Review of a minibinder against methylated-DNA--protein-cysteine methyltransferase

The starting design was an 82-residue minibinder that laid two helices against a Bacillota methylated-DNA--protein-cysteine methyltransferase. All complexes described here were modelled, and the binding outcomes are predictions rather than measurements.

Target sequence: MEPIHKTIDSPVGPLKITADDHGLISIEFSEGEPDEGPGHHIIDETSSQLLEYFKGERKSFNLPLRLEGTPFQKEVWTSLQEIPYGTTASYQEVAEKIRRPKAVRALGQANKANRFPIVIPCHRVIGKNNQLTGYAGKQVDKKAVLLELEKAFCN

Starting binder: SQPESDEQLNEAQTERELARLAADIAELRQIIAGWRQYIRDNRGDGEMVRDHRIILRAFIRLLRRTIRAFARLQRHLARLRQ

In silico complex, binder last:
């Protein structure tokens, strides 16, 4: 079965959701316009959970992710999902949690390779210096919105 | 092939999408009002207020896009009914 796509709008801009009959393939920040897309239960469920998240009604996701990557990448992505809503962790803290304290640089690369932003919370991992590199990058602005949203709804 | 834009929707699809967008607009207005109230009530922390205005602006931009999509779809429905 070929993958099916849908783009939804959100406070962090359009999100392109891709799935097939076996699961969710990716979530991407998009410049495209929102669309209805074809009906599909995985896309519909993903859209619903993302909208609940942006409204502060959902703090964790239950979605069938098609994770493709190295064993190390999967260890990293699994560890990210354990960072509680409304909190953050340093790259070093995550590296220590997966018992690879010397792999911080590779962990950062795995974090950037996350094909499920928001759902796998790569935005909750921050550098030692909380100061972002300024404000030039679009992805930095989206991470700031996500972190502030979670902080506001966290009890 | 999937519909490329609002212009590919038939009358029934257009009516359903308009209803969905109207509900979204109403809900976004409530969310924005809640954030405005929260900022007002968050006393004694001017830097906290600045950070929360980032979120408020994000929702306002989303509301504006949603209103524009609604207006565009209303015009499409009018054309279908001619």
């Amino acid at each position: 079965m070929e993958p099916i796509h849908k783009t939804i709008d959100s406070p962090v801009g359009p999100l392109k959701i891709t799935a097939d009959d076996h699961g969710l393939i990716s979530i991407e920040f998009s410049e495209g316009e929102p669309d209805e897309g074809p009906g599909h239960h995985i896309i519909d469920e993903t859209s619903s959970q993302l909208l609940e998240y942006f409204k502060g009604e959902r703090k964790s996701f239950n979605l069938p992710l098609r994770l493709e990557g190295t064993p190390f990448q999967k260890e990293v992505w699994t560890s990210l999902q354990e960072i509680p809503y409304g909190t953050t962790a340093s790259y070093q803290e995550v590296a220590e949690k997966i018992r690879r304290p010397k792999a911080v640089r590779a962990l950062g690369q795995a974090n950037k390779a996350n094909r499920f932003p928001i759902v796998i919370p790569c935005h909750r991992v921050i550098g030692k210096n909380n100061q972002l590199t300024g404000y030039a990058g679009k992805q930095v602005d989206k991470k700031a919105v996500l972190l502030e949203l979670e902080k506001a709804f966290c009890n | 092939s999937q519909p490329e834009s609002d212009e590919q929707l038939n009358e029934a699809q257009t009516e359903r999408e308009l209803a969905r967008l109207a509900a979204d607009i109403a809900e976004l207005r409530q969310i924005i009002a809640g954030w405005r109230q929260y900022i007002r009530d968050n006393r004694g922390d001017g830097e906290m207020v600045r950070d929360h205005r980032i979120i408020l602006r994000a929702f306002i931009r989303l509301l504006r896009r949603t209103i524009r999509a609604f207006a565009r779809l209303q015009r499409h429905l009018a054309r279908l009914r001619q």

On the binder's first helix, E17 and R20 met target E36, E27 and I31 met target K55, and W35 rested on target A152 and F153. The second helix ran from target E148 and L149 across to the target's D9, S10 and P11. Each mutant was compared with the baseline, the best design up to that point.

R65H replaced a second-helix arginine that formed a salt bridge with target D9 and a hydrogen bond to the target's S10 backbone. Scored against the target, it showed a large loss in predicted affinity. It could not be placed reliably, probably because histidine is too short and too weakly charged to keep those bonds.

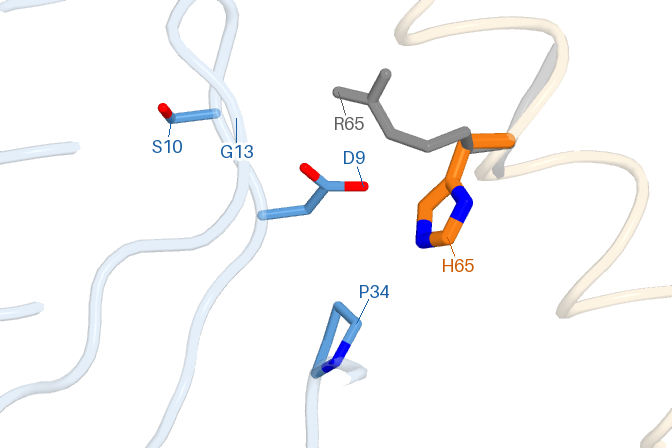
R65H laid onto the baseline pose, with the old side chain gray, the new one orange, and target D9, S10, G13 and P34 blue. The close-ups each come from a single predicted structure, whose polar contacts are dashed; the discussion ignores those that don't recur across predictions.

R72N altered a second-helix arginine that only grazed target E33. The mutant's predicted grip was looser than before. Its pose was uncertain, but removing a positive charge beside an acidic target loop may have cost some attraction.

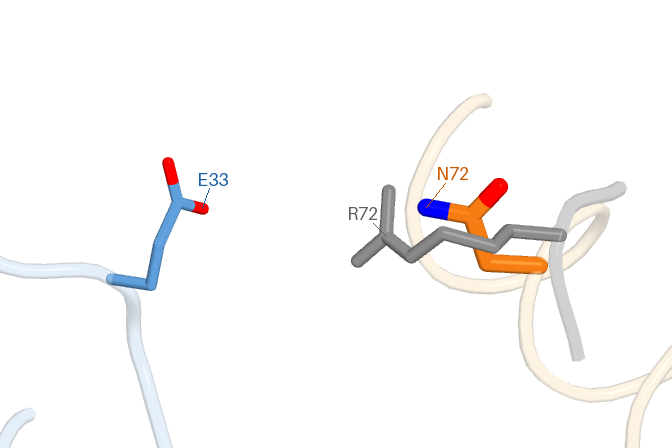
R72N with target E33.

L62E put glutamate in place of a second-helix leucine lying against target D9, S10 and P11. This form was predicted to perform far worse than the baseline. No dependable pose emerged. A carboxylate here would likely be costly to bury and repelled by target D9.

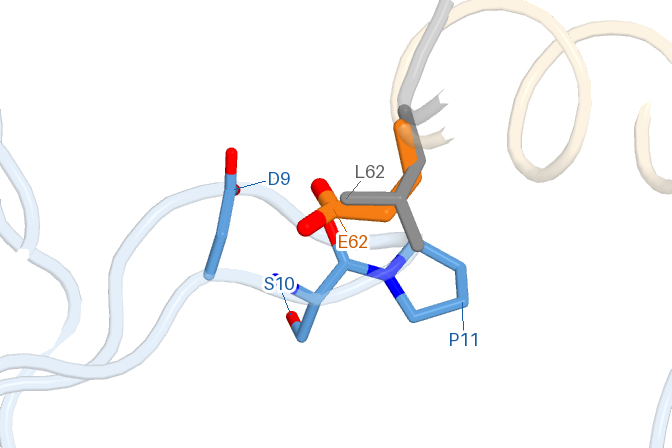
L62E laid onto the baseline pose, with target D9, S10 and P11.

R20K and E27K changed two first-helix residues that formed salt bridges with target E36 and K55, respectively. Together they brought a large loss in computed affinity. The binder's placement was unresolved. Lysine facing target K55 suggests repulsion, although neither mutation was tested alone.

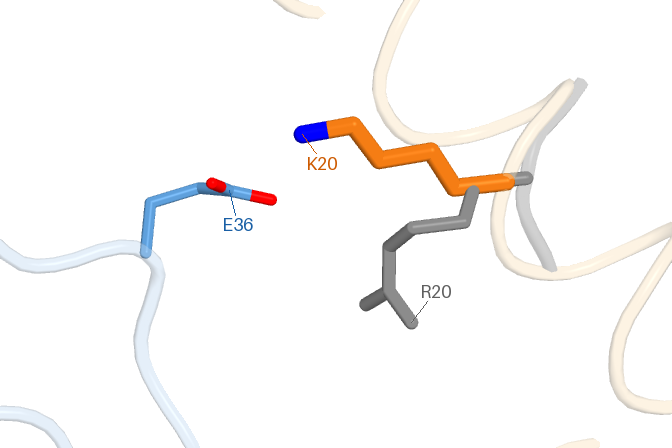
R20K laid onto the baseline pose, with target E36.

I55Y and R65E altered the second helix, where I55 touched target E148 and L149 and R65 paired with target D9. The modelled grip was looser than before, and no clear pose was found. Tyrosine's bulk or an acid facing target D9 could be responsible. Why the pair cost less than R65H alone was unexplained.

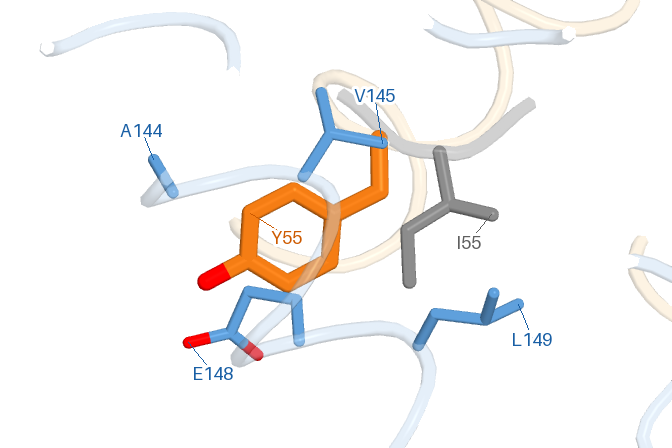
I55Y laid onto the baseline pose, with target A144, V145, E148 and L149.

R20V and E27Y replaced the first-helix partners of target E36 and K55. In the prediction, this form performed far worse than the baseline. It had no trustworthy pose, plausibly because neither new side chain could form a salt bridge.

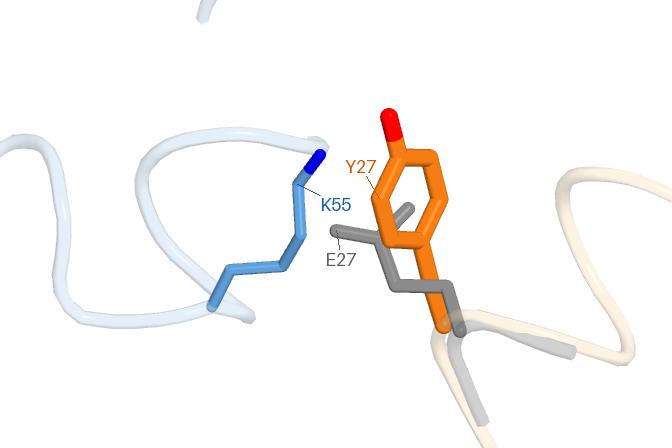
E27Y laid onto the baseline pose, with target K55.

E27I and A58L changed the glutamate paired with target K55 and a second-helix alanine resting on target P11. Predicted affinity fell sharply, and the binder's position was uncertain. Leucine may have crowded the proline, though every mutant lacking E27 fared much worse, each with a second mutation clouding the cause.

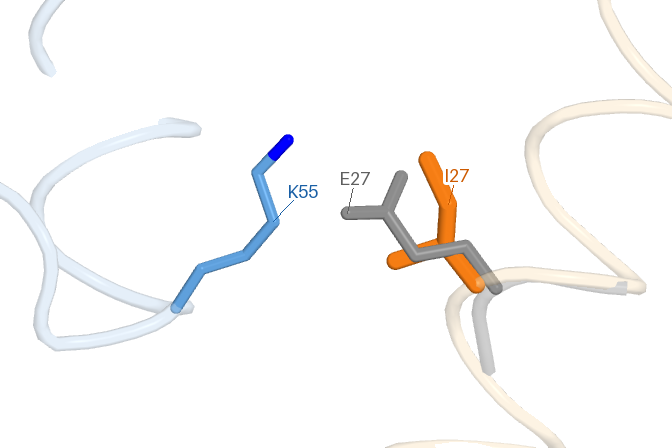
E27I laid onto the baseline pose, with target K55.

F59Q replaced a second-helix phenylalanine lying against target P11. The expected grip was much looser than before. No reliable pose was obtained. Aromatic rings fit well against proline, and polar glutamine probably could not supply that surface.

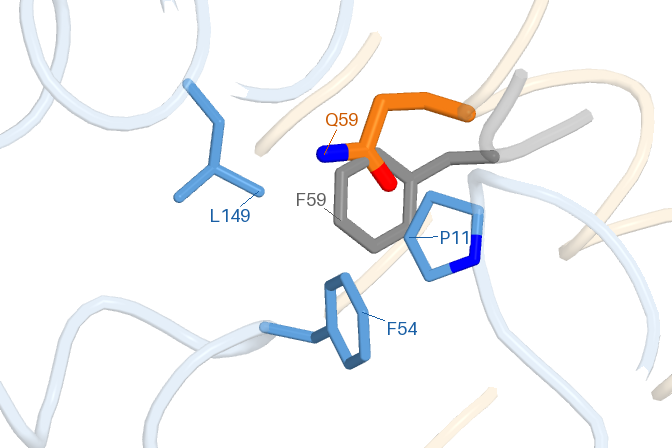
F59Q with target P11, F54 and L149.

A69R lengthened a second-helix alanine that had no consistent contact with the target. This form was predicted to perform far better than the baseline and took its place. The arginine reached target P34, in a loop that also holds E33, D35 and E36, so both its length and its charge probably helped.

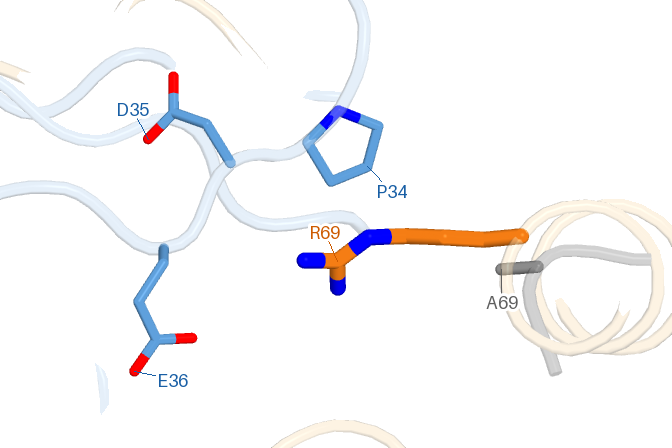
A69R with target P34, D35 and E36.

Y38R, made on the A69R design, replaced a first-helix tyrosine with no lasting target contact. It showed a gain in predicted affinity and was carried forward. The arginine lay against target F153, likely extending the patch beside binder W35, since arginine's flat, charged end suits aromatic rings.

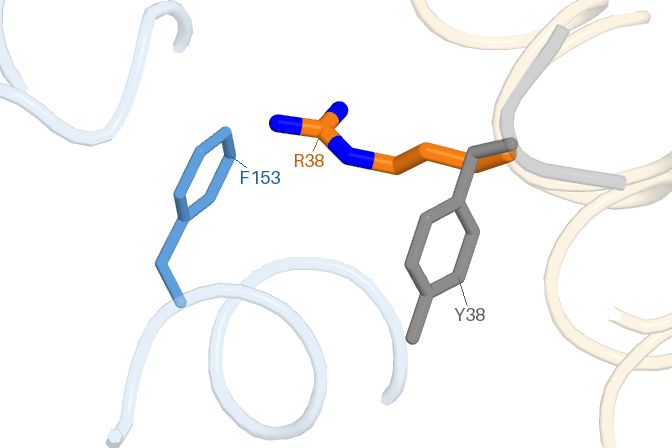
Y38R with target F153.

D51N neutralized a second-helix aspartate that, in this baseline, touched the like-charged target E148 and formed a salt bridge with target K151. The predicted grip was no tighter or looser than before, and the baseline stayed. Asparagine hydrogen-bonded to target E148 but gave up the salt bridge, so the effects may have cancelled.

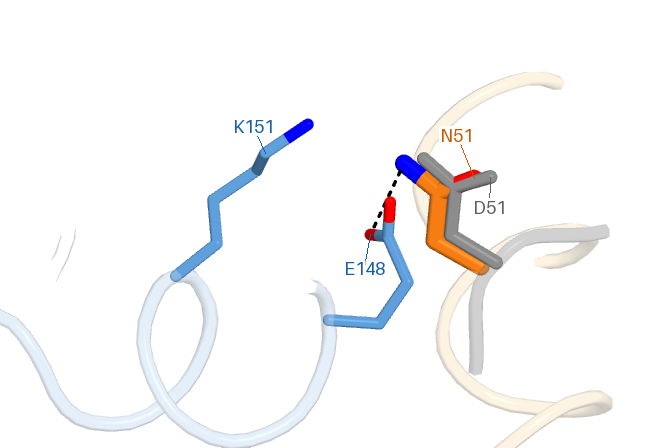
D51N with target E148 and K151.

L9M changed a leucine in the binder's N-terminal loop that brushed target E36. This form was computed to be on a par with the baseline and was not kept. Methionine found no regular partner, and binder R65 lost some packing against target D9. Neither change seemed to matter much.

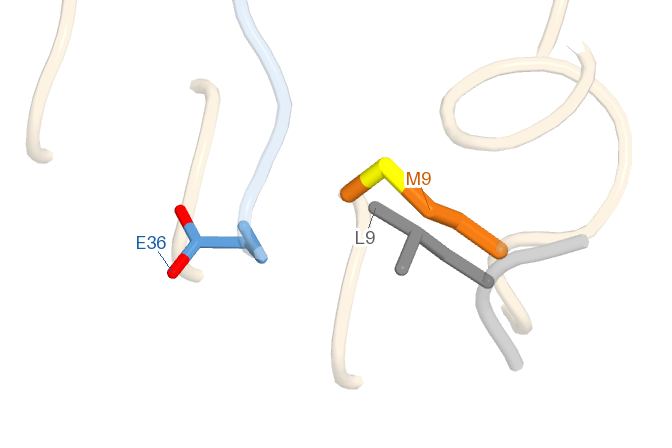
L9M with target E36.

R69D and R72K altered the arginine on target P34 and the one that by now formed a salt bridge with target E33. The pair showed a large loss in predicted affinity. D69 sat near the like-charged target E33, while K72 made no persistent contact. Elsewhere, binder E27 replaced I31 in packing against target K55. Charge reversal beside the acidic loop was a likely cause, but the lost salt bridge may have contributed.

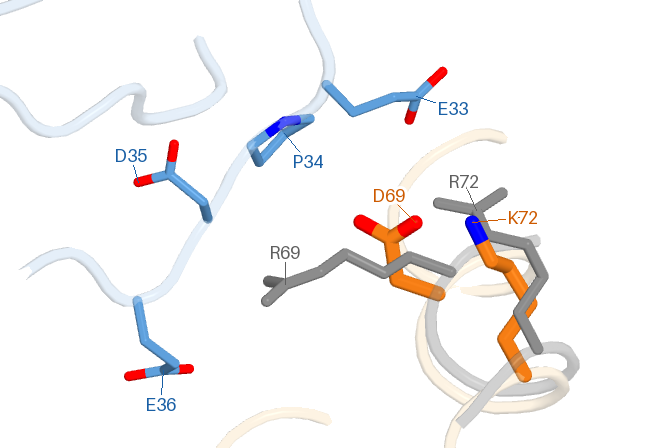
R69D and R72K with target E33, P34, D35 and E36.

P3W replaced a binder loop proline touching H5 on a target strand. The modelled grip was about the same as before, so proline stayed. Tryptophan kept the contact and hydrogen-bonded to that histidine's backbone and side chain. Binder R65 lost packing against target D9, which may have offset any benefit.

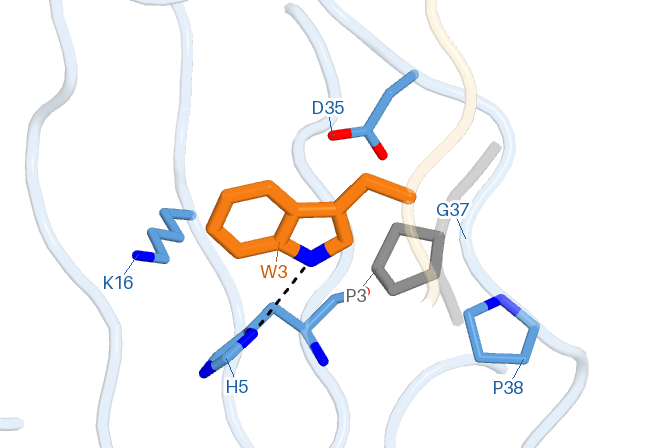
P3W with target H5, K16, D35, G37 and P38.

D51G removed the side chain that met target E148 and K151. This form was predicted to perform better than the baseline and was adopted. Glycine only just reached target E148. Since asparagine had made no difference, losing bulk along with the charge may have eased the fit against the target helix.

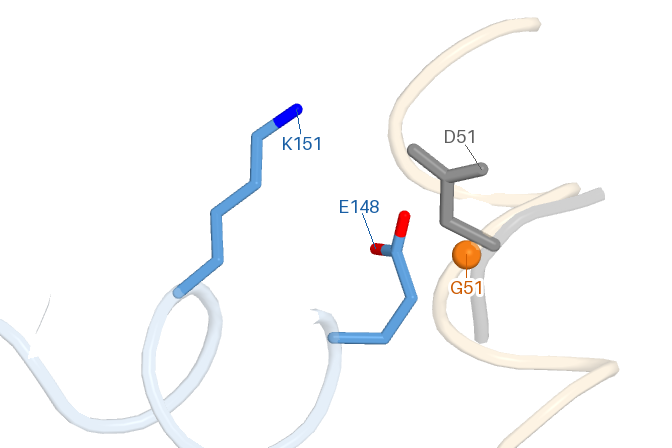
D51G with target E148 and K151.

E4L and E17V replaced a binder loop glutamate without a regular partner and a first-helix glutamate close to target E36. The pair gave a gain in computed affinity, and both were kept. L4 made a backbone-to-backbone hydrogen bond with target E36, and V17 and binder L9 settled against the same residue. Binder P3 gained packing against target H5 and D35. Shedding negative charge probably let the acidic loop nestle closer, though the credit could not be divided.

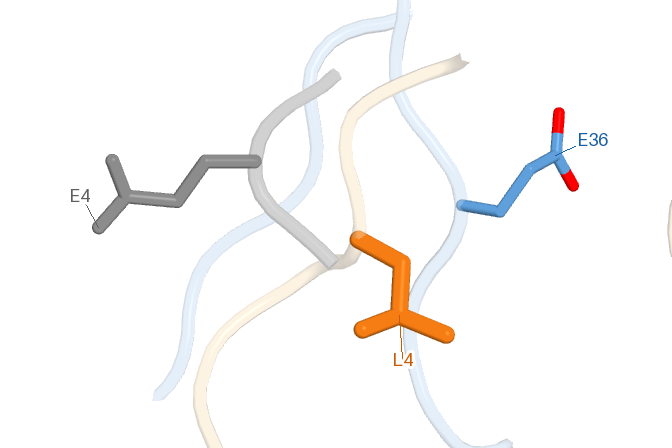
E4L with target E36, the old binder laid onto the new pose.

G51N and L62E changed the glycine skimming target E148 and the leucine covering target D9, S10 and P11. The predicted grip was far looser than before. The binder shifted, with N51 against target A144, V145 and E148, and E62 disengaged. Binder P3 moved to target G39, L4 lost its hydrogen bond, and E27 approached the like-charged target E57. L62E was the likelier cause, having been very costly alone.

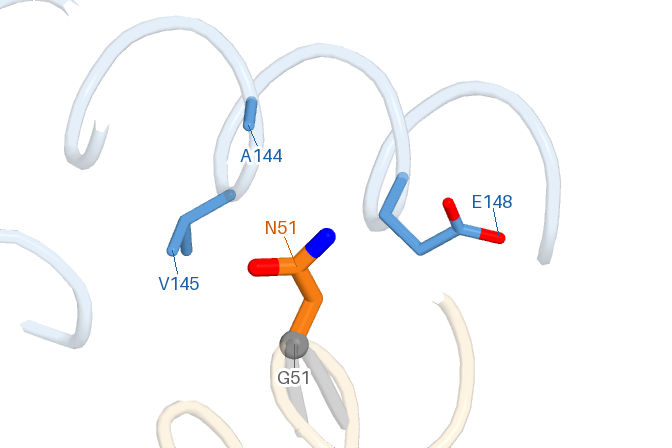
G51N with target A144, V145 and E148, the old binder laid onto the new pose.

The best design overall carried E4L, E17V, Y38R, D51G and A69R. It was predicted to bind far better than the start, and its interface was modelled with confidence.

Final binder: SQPLSDEQLNEAQTERVLARLAADIAELRQIIAGWRQRIRDNRGDGEMVRGHRIILRAFIRLLRRTIRRFARLQRHLARLRQ

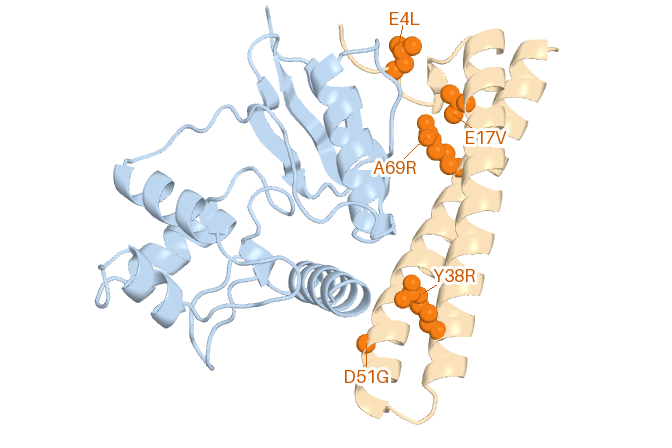
The final complex, with the target pale blue, the binder pale orange and the side chains that differ from the start as orange spheres.

The predictions favored a nonpolar patch over target P11, made by binder L62 and an aromatic F59, with R65 alongside to pair with target D9. Toward the target's acidic loop, E33 to E36, they favored arginine at binder positions 69 and 72 and, tested only together, nonpolar residues at 4 and 17. Along the target's C-terminal helix, they favored binder R38 against F153 and binder G51 beside E148.

Keeping binder R20 and E27 for their salt bridges, and I55 and a small A58 for packing, also looked preferable, though that evidence came only from double mutants. Binder I31 and W35 made contacts but were never varied. The predictions argued against polar replacements over target P11, shortening binder R65 or R72, and placing acids opposite target D9 or the acidic loop.